Reshaping a nanobody against a bacterial putative addiction module antidote protein

A binder that covers nonpolar side chains must also accommodate the charged and polar groups around them, which lose contact with water as the complex forms. The largely helical site on this bacterial putative addiction module antidote protein posed that problem, mixing methionine, leucine and aromatic rings with arginines and acidic residues.

Target sequence: MNKRNPAASHEAEMIKDFRSRPRRAAAYLNAALEIACEQNDPSLLLSALATVARARGMSKVARDATLQRESLHRMLSKKGNPQWRSLFRVLRALDLRPRIDAA

Starting nanobody sequence: QVQLVESGGGLVQPGGSLRLSCAASGIISLIAYSGWYRQAPGKQRELVARSLSESNTKYADSVKGRFTISRDNDKSTVYLQMNSLKPEDTAVYYCNILLLPRGSDLPEISWGQGTQVTVSS

Predicted complex (target, then binder):
Amino acid sequence: MNKRNPAASHEAEMIKDFRSRPRRAAAYLNAALEIACEQNDPSLLLSALATVARARGMSKVARDATLQRESLHRMLSKKGNPQWRSLFRVLRALDLRPRIDAA
Amino acid sequence: QVQLVESGGGLVQPGGSLRLSCAASGIISLIAYSGWYRQAPGKQRELVARSLSESNTKYADSVKGRFTISRDNDKSTVYLQMNSLKPEDTAVYYCNILLLPRGSDLPEISWGQGTQVTVSS
Repeated sequence: MNKRNPAASHEAEMIKDFRSRPRRAAAYLNAALEIACEQNDPSLLLSALATVARARGMSKVARDATLQRESLHRMLSKKGNPQWRSLFRVLRALDLRPRIDAA
Repeated sequence: QVQLVESGGGLVQPGGSLRLSCAASGIISLIAYSGWYRQAPGKQRELVARSLSESNTKYADSVKGRFTISRDNDKSTVYLQMNSLKPEDTAVYYCNILLLPRGSDLPEISWGQGTQVTVSS
């Protein structure tokens, strides 16, 4: 078993997977959102979005969302608290349409 | 539906160590999220450790510094290394995993059946 930096290795494998399977990203985000709701921890969704955005390209997503790249980085961080309008633009830049389901 | 096989529980003396494993059977999968929960008799199930990424990993205060969550995507397995065990750690431990199976675009969220950890003086 090769020892690796777990954060770098895991993130790279996730990004590679999403680039080869673009339809999986939305299903992943929905699953991560379900866990975020169960734990009452929205940072899990933000972190999942950051991975999907990195797979698409952070500079491209920021441009498509009409955001500075650094603002996109900060809003999707564990401690981010994006305004809904900014989050909505990011979802649109990722070609995502949010849905609301009853619990 | 993926089945999870938990192992590594048992009886241990205070100060001892155990390593819990939670392996997904079937198709090799990326582990996108992993979590360990525990439930002691008469208590609510509580989150012990979970990880979505290295930058978003969380431990319960009562286990911080003693427990380490990790994953091995090549084996589709999640681990909980439990050191410096205390009687208060006695509980049934459950794993919870979000899998990205290689044979499907659909993520799967699964729970293990639970494994008993007993720390007796």

All structures and the effects of all changes were inferred from computational predictions, and none was measured. Each design was built from the best one so far, called the working design, and compared with it.

1. Predicted affinity for the target after p.Leu30Pro, p.Arg50Leu and p.Pro107Arg was greatly reduced, and the changes were dropped. In the starting binder, Leu30 in CDR1 lay against target Glu13, Met14 and Asp17, and Pro107 in CDR3 against target Ala27 and Tyr28. Arg50 in CDR2 formed a salt bridge with target Asp41 and a hydrogen bond with Gln39, neither of which a leucine side chain can make. The variant could not be placed reliably, so no single change could be blamed.

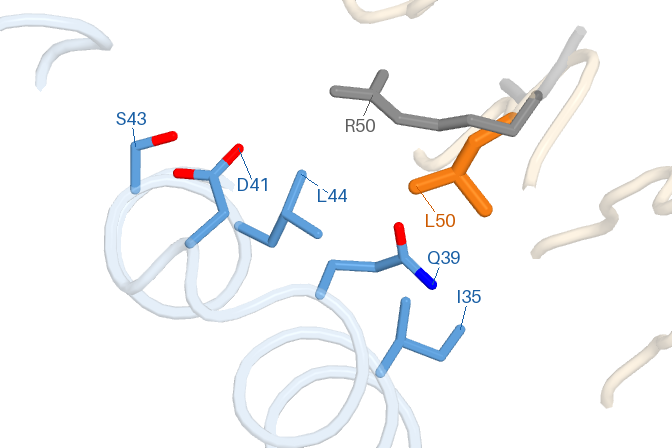
The p.Arg50Leu change near target Gln39, Asp41 and Leu44, with the old side chain gray, the new one orange and target residues blue. Dashes in these pictures mark polar contacts in a single prediction; the text goes by what most predictions agree on, which may be fewer bonds.

2. Two changes were made to the binder's CDR3, p.Leu98Phe and p.Leu100Val, and the predicted outcome for binding was a decline. Phe98 kept target Ala31 and Ile35 but exchanged Tyr28 for Glu34. Val100 met target Arg24, Ala27 and Tyr28, no longer reaching Met14 and Phe18. The leucines probably fitted this nonpolar surface better, and both stayed.

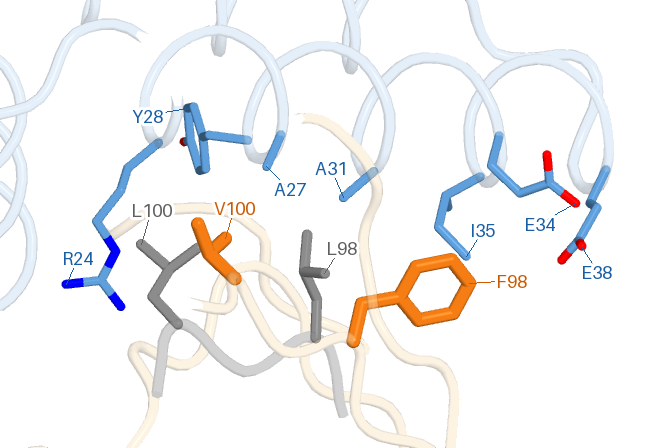
The p.Leu98Phe and p.Leu100Val changes beside target Arg24, Tyr28, Ala31 and Ile35.

3. With p.Arg50Tyr, p.Leu52Phe and p.Pro107Trp, modelled binding remained about level with the working design, which was kept. Binder Tyr50 replaced the salt bridge with hydrogen bonds to target Asp41 and Ser43. Phe52 in CDR2 added target Ala32 to its contacts, and Trp107 rested on target Met14 and Tyr28. A neutral donor may thus serve at position 50, although the other new rings could have offset a loss.

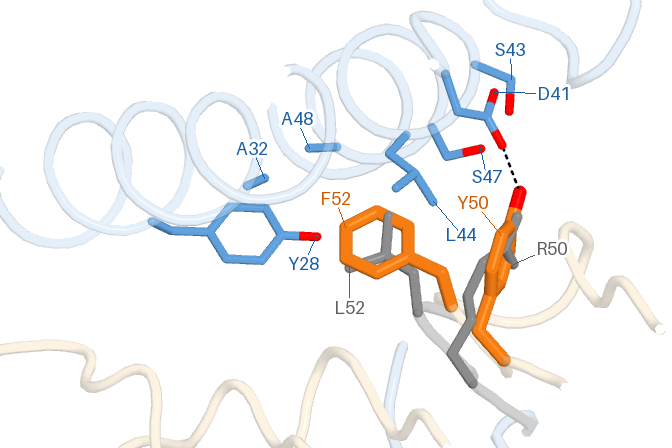
The p.Arg50Tyr and p.Leu52Phe changes with target Ala32, Asp41, Ser43 and Leu44.

4. For the binder carrying p.Gly103Arg and p.Ser104Asn, predicted association was on par with the working design, and neither change was adopted. Backbone hydrogen bonds to target Arg21 and Arg24 passed from CDR3 position 104 to position 103, so the loop seemed merely to relocate an existing interaction.

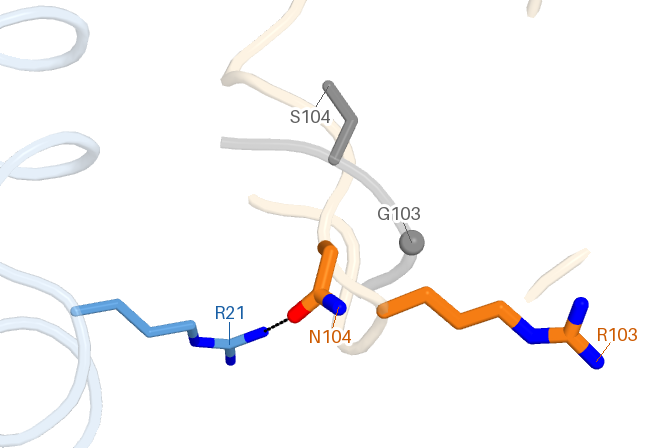
The p.Gly103Arg and p.Ser104Asn changes near target Arg21.

5. Our model estimated that p.Arg50Ser with p.Leu98Glu sharply diminished binding, and both were discarded. No dependable binding geometry emerged. Serine was probably too short to reach target Asp41, while glutamate would put a charge where binder Leu98 had covered target Tyr28, Ala31 and Ile35. Either could have been costly.

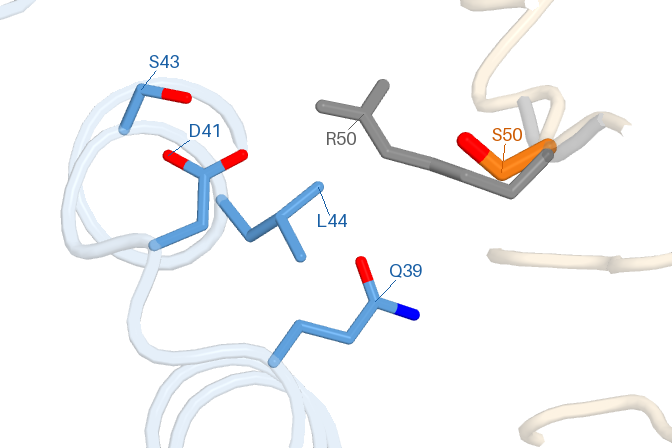
The p.Arg50Ser change, overlaid on the earlier design's pose, with target Gln39, Asp41, Ser43 and Leu44.

6. Computed affinity after p.Ser29Glu, p.Leu52Ile and p.Glu54Pro was improved, and this became the working design. In CDR2, Pro54 settled against target Ala7, where glutamate had found no lasting partner. Ile52 kept target Leu44 but gave up Ser47 and Ala48. In CDR1, Glu29 replaced an unengaged serine and approached the like charge of target Asp17, while binder Arg50 lost its bond to target Gln39. New packing or a stiffer CDR2 may have outweighed these apparent costs, but the gain belonged to the set.

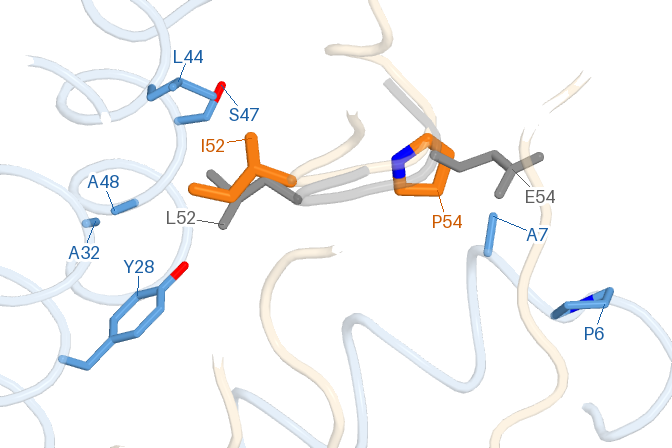
The p.Leu52Ile and p.Glu54Pro changes with target Ala7, Leu44, Ser47 and Ala48.

7. With p.Ser55Gln, p.Asn56Thr and p.Leu106Ile, predicted binding deteriorated, so the working design stood. Asn56 in CDR2 had hydrogen-bonded to target Ser43 and Ser47 and leaned on Lys78, whereas threonine only grazed Ser47. Binder positions 55 and 106 made little contact before or after, leaving the lost amide bonds as the likeliest explanation.

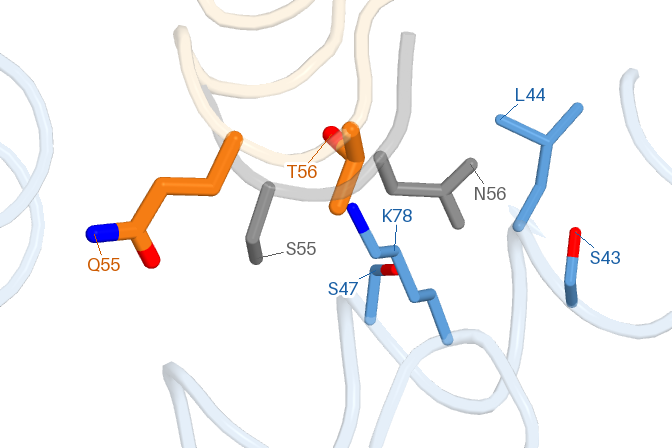
The p.Ser55Gln and p.Asn56Thr changes near target Ser43, Ser47 and Lys78.

8. For the binder carrying p.Arg50Asn and p.Leu100Gln, modelled association was strongly disfavored, and the pair was rejected. Asn50 lost the salt bridge to target Asp41 and scarcely reached Leu44. Gln100 kept target Arg24 but left Met14, and several CDR3 backbone bonds to target Arg21 disappeared. Shortening one side chain and making the other polar plausibly weakened separate parts of the interface at once.

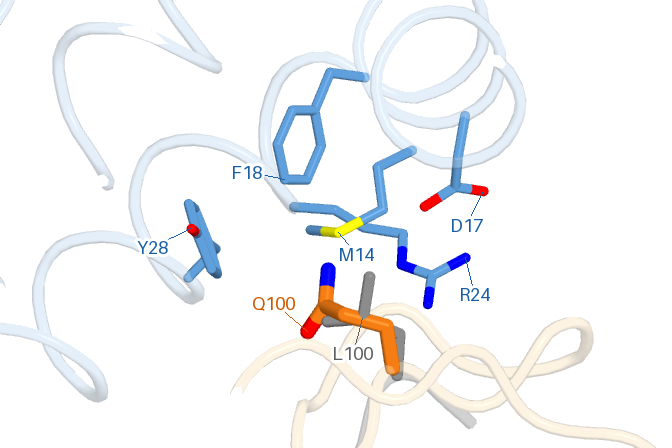
The p.Leu100Gln change among target Met14, Phe18, Arg24 and Tyr28.

9. Our model estimated that p.Leu30Phe with p.Ser53Thr boosted binding, and both were carried forward. Binder Leu30 had covered target Glu13 and Met14, and the broader ring extended to His10 and Asp17 as well. Position 53 in CDR2 touched the target only lightly with either residue, and framework Asn73 replaced Arg71 as the partner of target His10. Fuller coverage of this helix may explain the gain, though the phenylalanine was never tested alone.

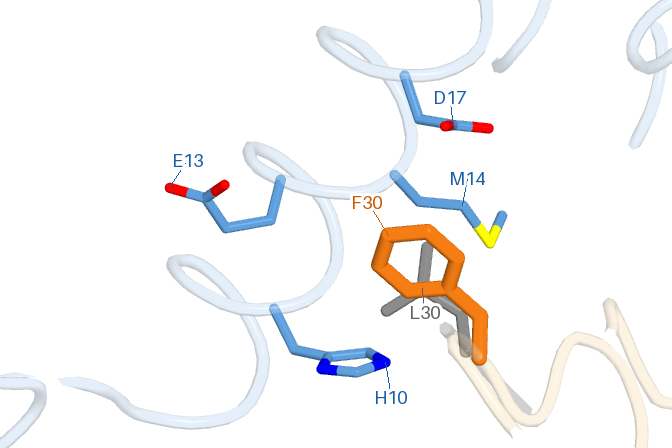
The p.Leu30Phe change against target His10, Glu13, Met14 and Asp17.

10. The binder next received p.Ser104Thr and p.Leu106Asp, and the predicted outcome was essentially no change. Thr104 preserved the bond to target Arg21, which used the backbone, and position 106 remained without a steady partner. That probably left little to gain or lose, and neither change was kept.

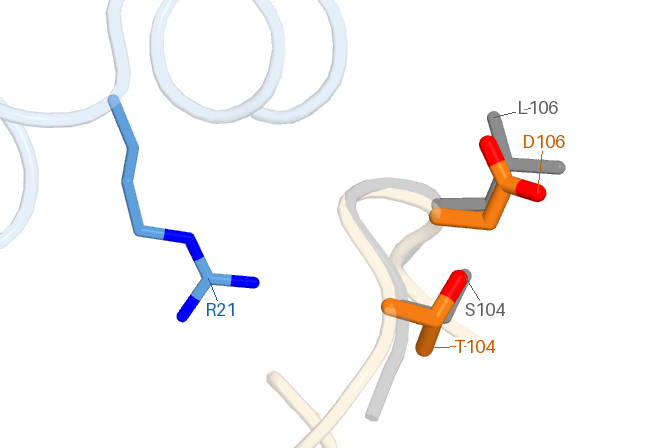
The p.Ser104Thr and p.Leu106Asp changes near target Arg21.

11. With p.Phe30Pro, p.Arg50Lys and p.Pro101Gly, computed binding deteriorated severely, and the design was set aside. The nanobody sat differently: Pro30 met target Ile35, Lys50 paired with target Asp17 near the like charge of Arg24, and Gly101 in CDR3 lacked proline's backbone bond to target Arg24. Removing the ring and altering the flexibility of two loops may have undermined the original fit, but the move obscured individual effects.

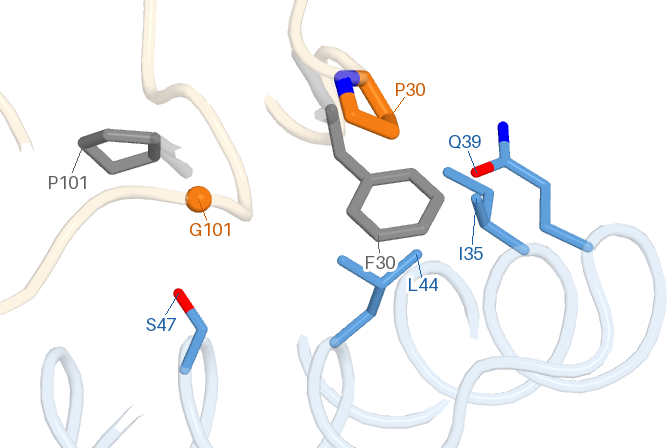
The p.Phe30Pro and p.Pro101Gly changes, with the old binder overlaid on the new pose, near target Ile35, Gln39, Leu44 and Ser47.

12. For the binder carrying p.Tyr33Met and p.Ser104Ala, predicted association was disfavored relative to the working design, which was retained. Met33 in CDR1 still contacted target Ile35 and Leu44 but lacked tyrosine's hydrogen bond to Gln39. Ala104 lost the backbone bond to target Arg21, and binder Asp105 lost its salt bridge to that residue. The remaining packing apparently could not compensate.

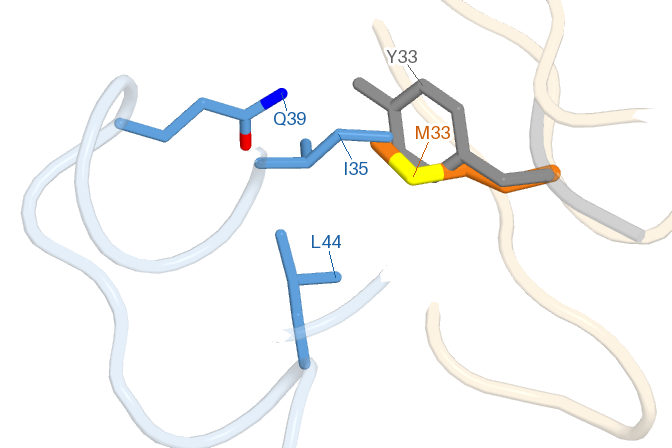
The p.Tyr33Met change beside target Ile35, Gln39 and Leu44.

13. Our model estimated that p.Ser55Gly with p.Lys58Asn did not appreciably change binding, and the pair was not adopted. In CDR2, Ser55 had only brushed target Lys78, and binder Lys58 had only brushed target Asp41. Their replacements made no stable contact, so little seemed to be at stake. Binder Thr53 gained packing on target His10, Glu11 and Met14 without evident net benefit.

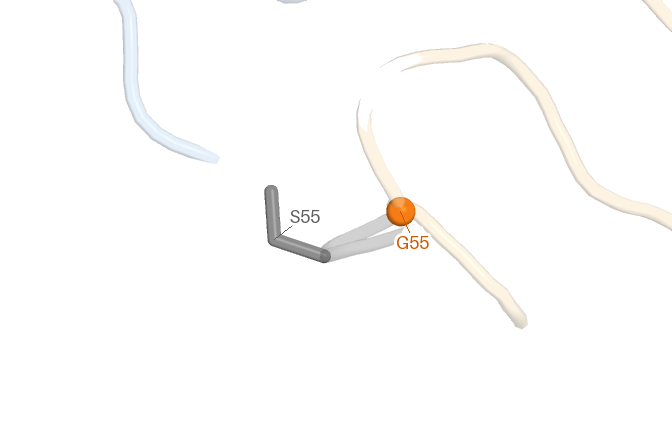
The p.Ser55Gly change, with no target residue close enough to be drawn.

14. The changes p.Arg50Lys and p.Pro54Val were made, and the modelled outcome was about the same binding, so the working design stayed. Lys50 kept the salt bridge to target Asp41 and bonded to Gln39, though it lost the packing on Leu44. Val54 packed against target Glu11 and made a backbone bond to it, where proline by now made only glancing contact. Lysine's long, positive side chain therefore seemed an adequate substitute, and was unlikely to explain design 11 alone.

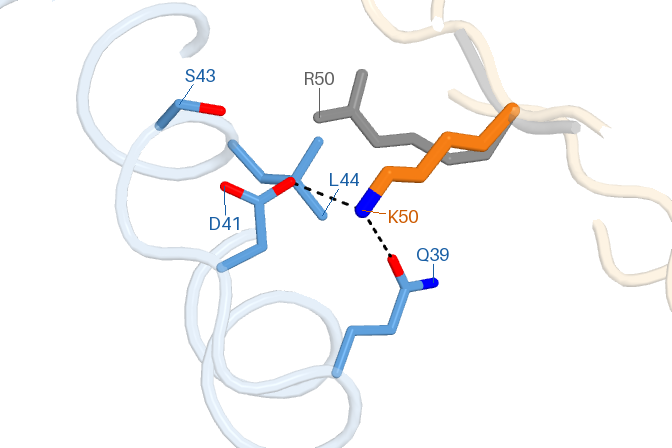
The p.Arg50Lys change with target Gln39, Asp41, Ser43 and Leu44.

15. Expected affinity after p.Glu29Ser and p.Tyr33Phe was greatly reduced, and both were rejected. In the working design, Glu29 by now formed salt bridges with target Arg21 and Arg24 despite lying near Asp17, and serine lost them. Phe33 kept target Ile35 and Leu44 but had no hydroxyl for Gln39. Both replacements of Tyr33 thus removed that bond and accompanied a decline, suggesting that it mattered, although neither was tested alone.

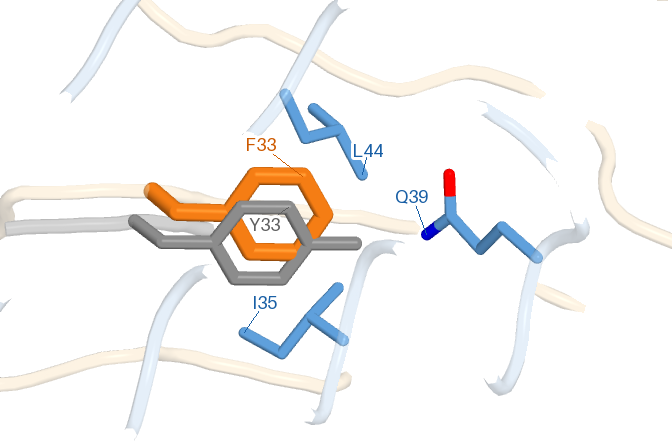
The p.Tyr33Phe change beside target Ile35, Gln39 and Leu44.

16. With p.Lys58Asn and p.Pro107Ala, predicted binding improved, and both entered the working design. Binder Asn58 traded lysine's marginal contact with target Asp41 for a hydrogen bond to target Lys78. Ala107 kept target Ala27 and lost Ala31. Asn58 had brought neither this bond nor a gain alongside Gly55 in design 13, so the benefit may have depended on its neighbors, on alanine relaxing CDR3, or on both.

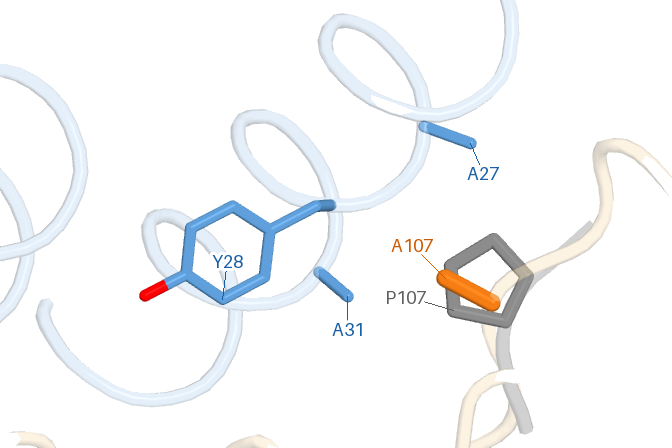
The p.Pro107Ala change near target Ala27, Tyr28 and Ala31.

Design 16 was the best overall, with a confidently modelled interface and predicted binding far better than at the start. It carried p.Ser29Glu, p.Leu30Phe, p.Leu52Ile, p.Ser53Thr, p.Glu54Pro, p.Lys58Asn and p.Pro107Ala.

Final sequence: QVQLVESGGGLVQPGGSLRLSCAASGIIEFIAYSGWYRQAPGKQRELVARSITPSNTNYADSVKGRFTISRDNDKSTVYLQMNSLKPEDTAVYYCNILLLPRGSDLAEISWGQGTQVTVSS

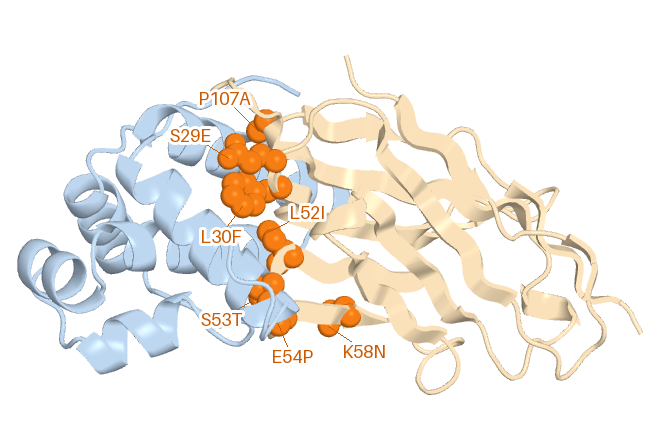
The final complex, with the target pale blue, the binder pale orange and side chains that differ from the start as orange spheres.

Because changes always came in groups, the preferences at single positions remained inferences. The predictions favored a nonpolar center: binder Phe30 over the helix around target Met14, Leu98 on target Tyr28, Ala31 and Ile35, and Leu100 reaching target Met14 and Phe18. Around it they favored matched polar partners, with binder Glu29 facing target Arg21 and Arg24, the Tyr33 hydroxyl facing target Gln39, and Asn56 facing target Ser43 and Ser47. Binder position 50 appeared to need a donor long enough to reach target Asp41, as arginine, lysine and tyrosine could.

Binder Ile52, Thr53, Pro54, Asn58 and Ala107 belonged to favorable combinations, while the changes tried at 55, 103, 104 and 106 offered no gain. The predictions disfavored combinations that put proline at 30, left position 50 short or nonpolar, replaced the leucines at 98 or 100, or removed the polar bonds made by positions 29, 33 and 56.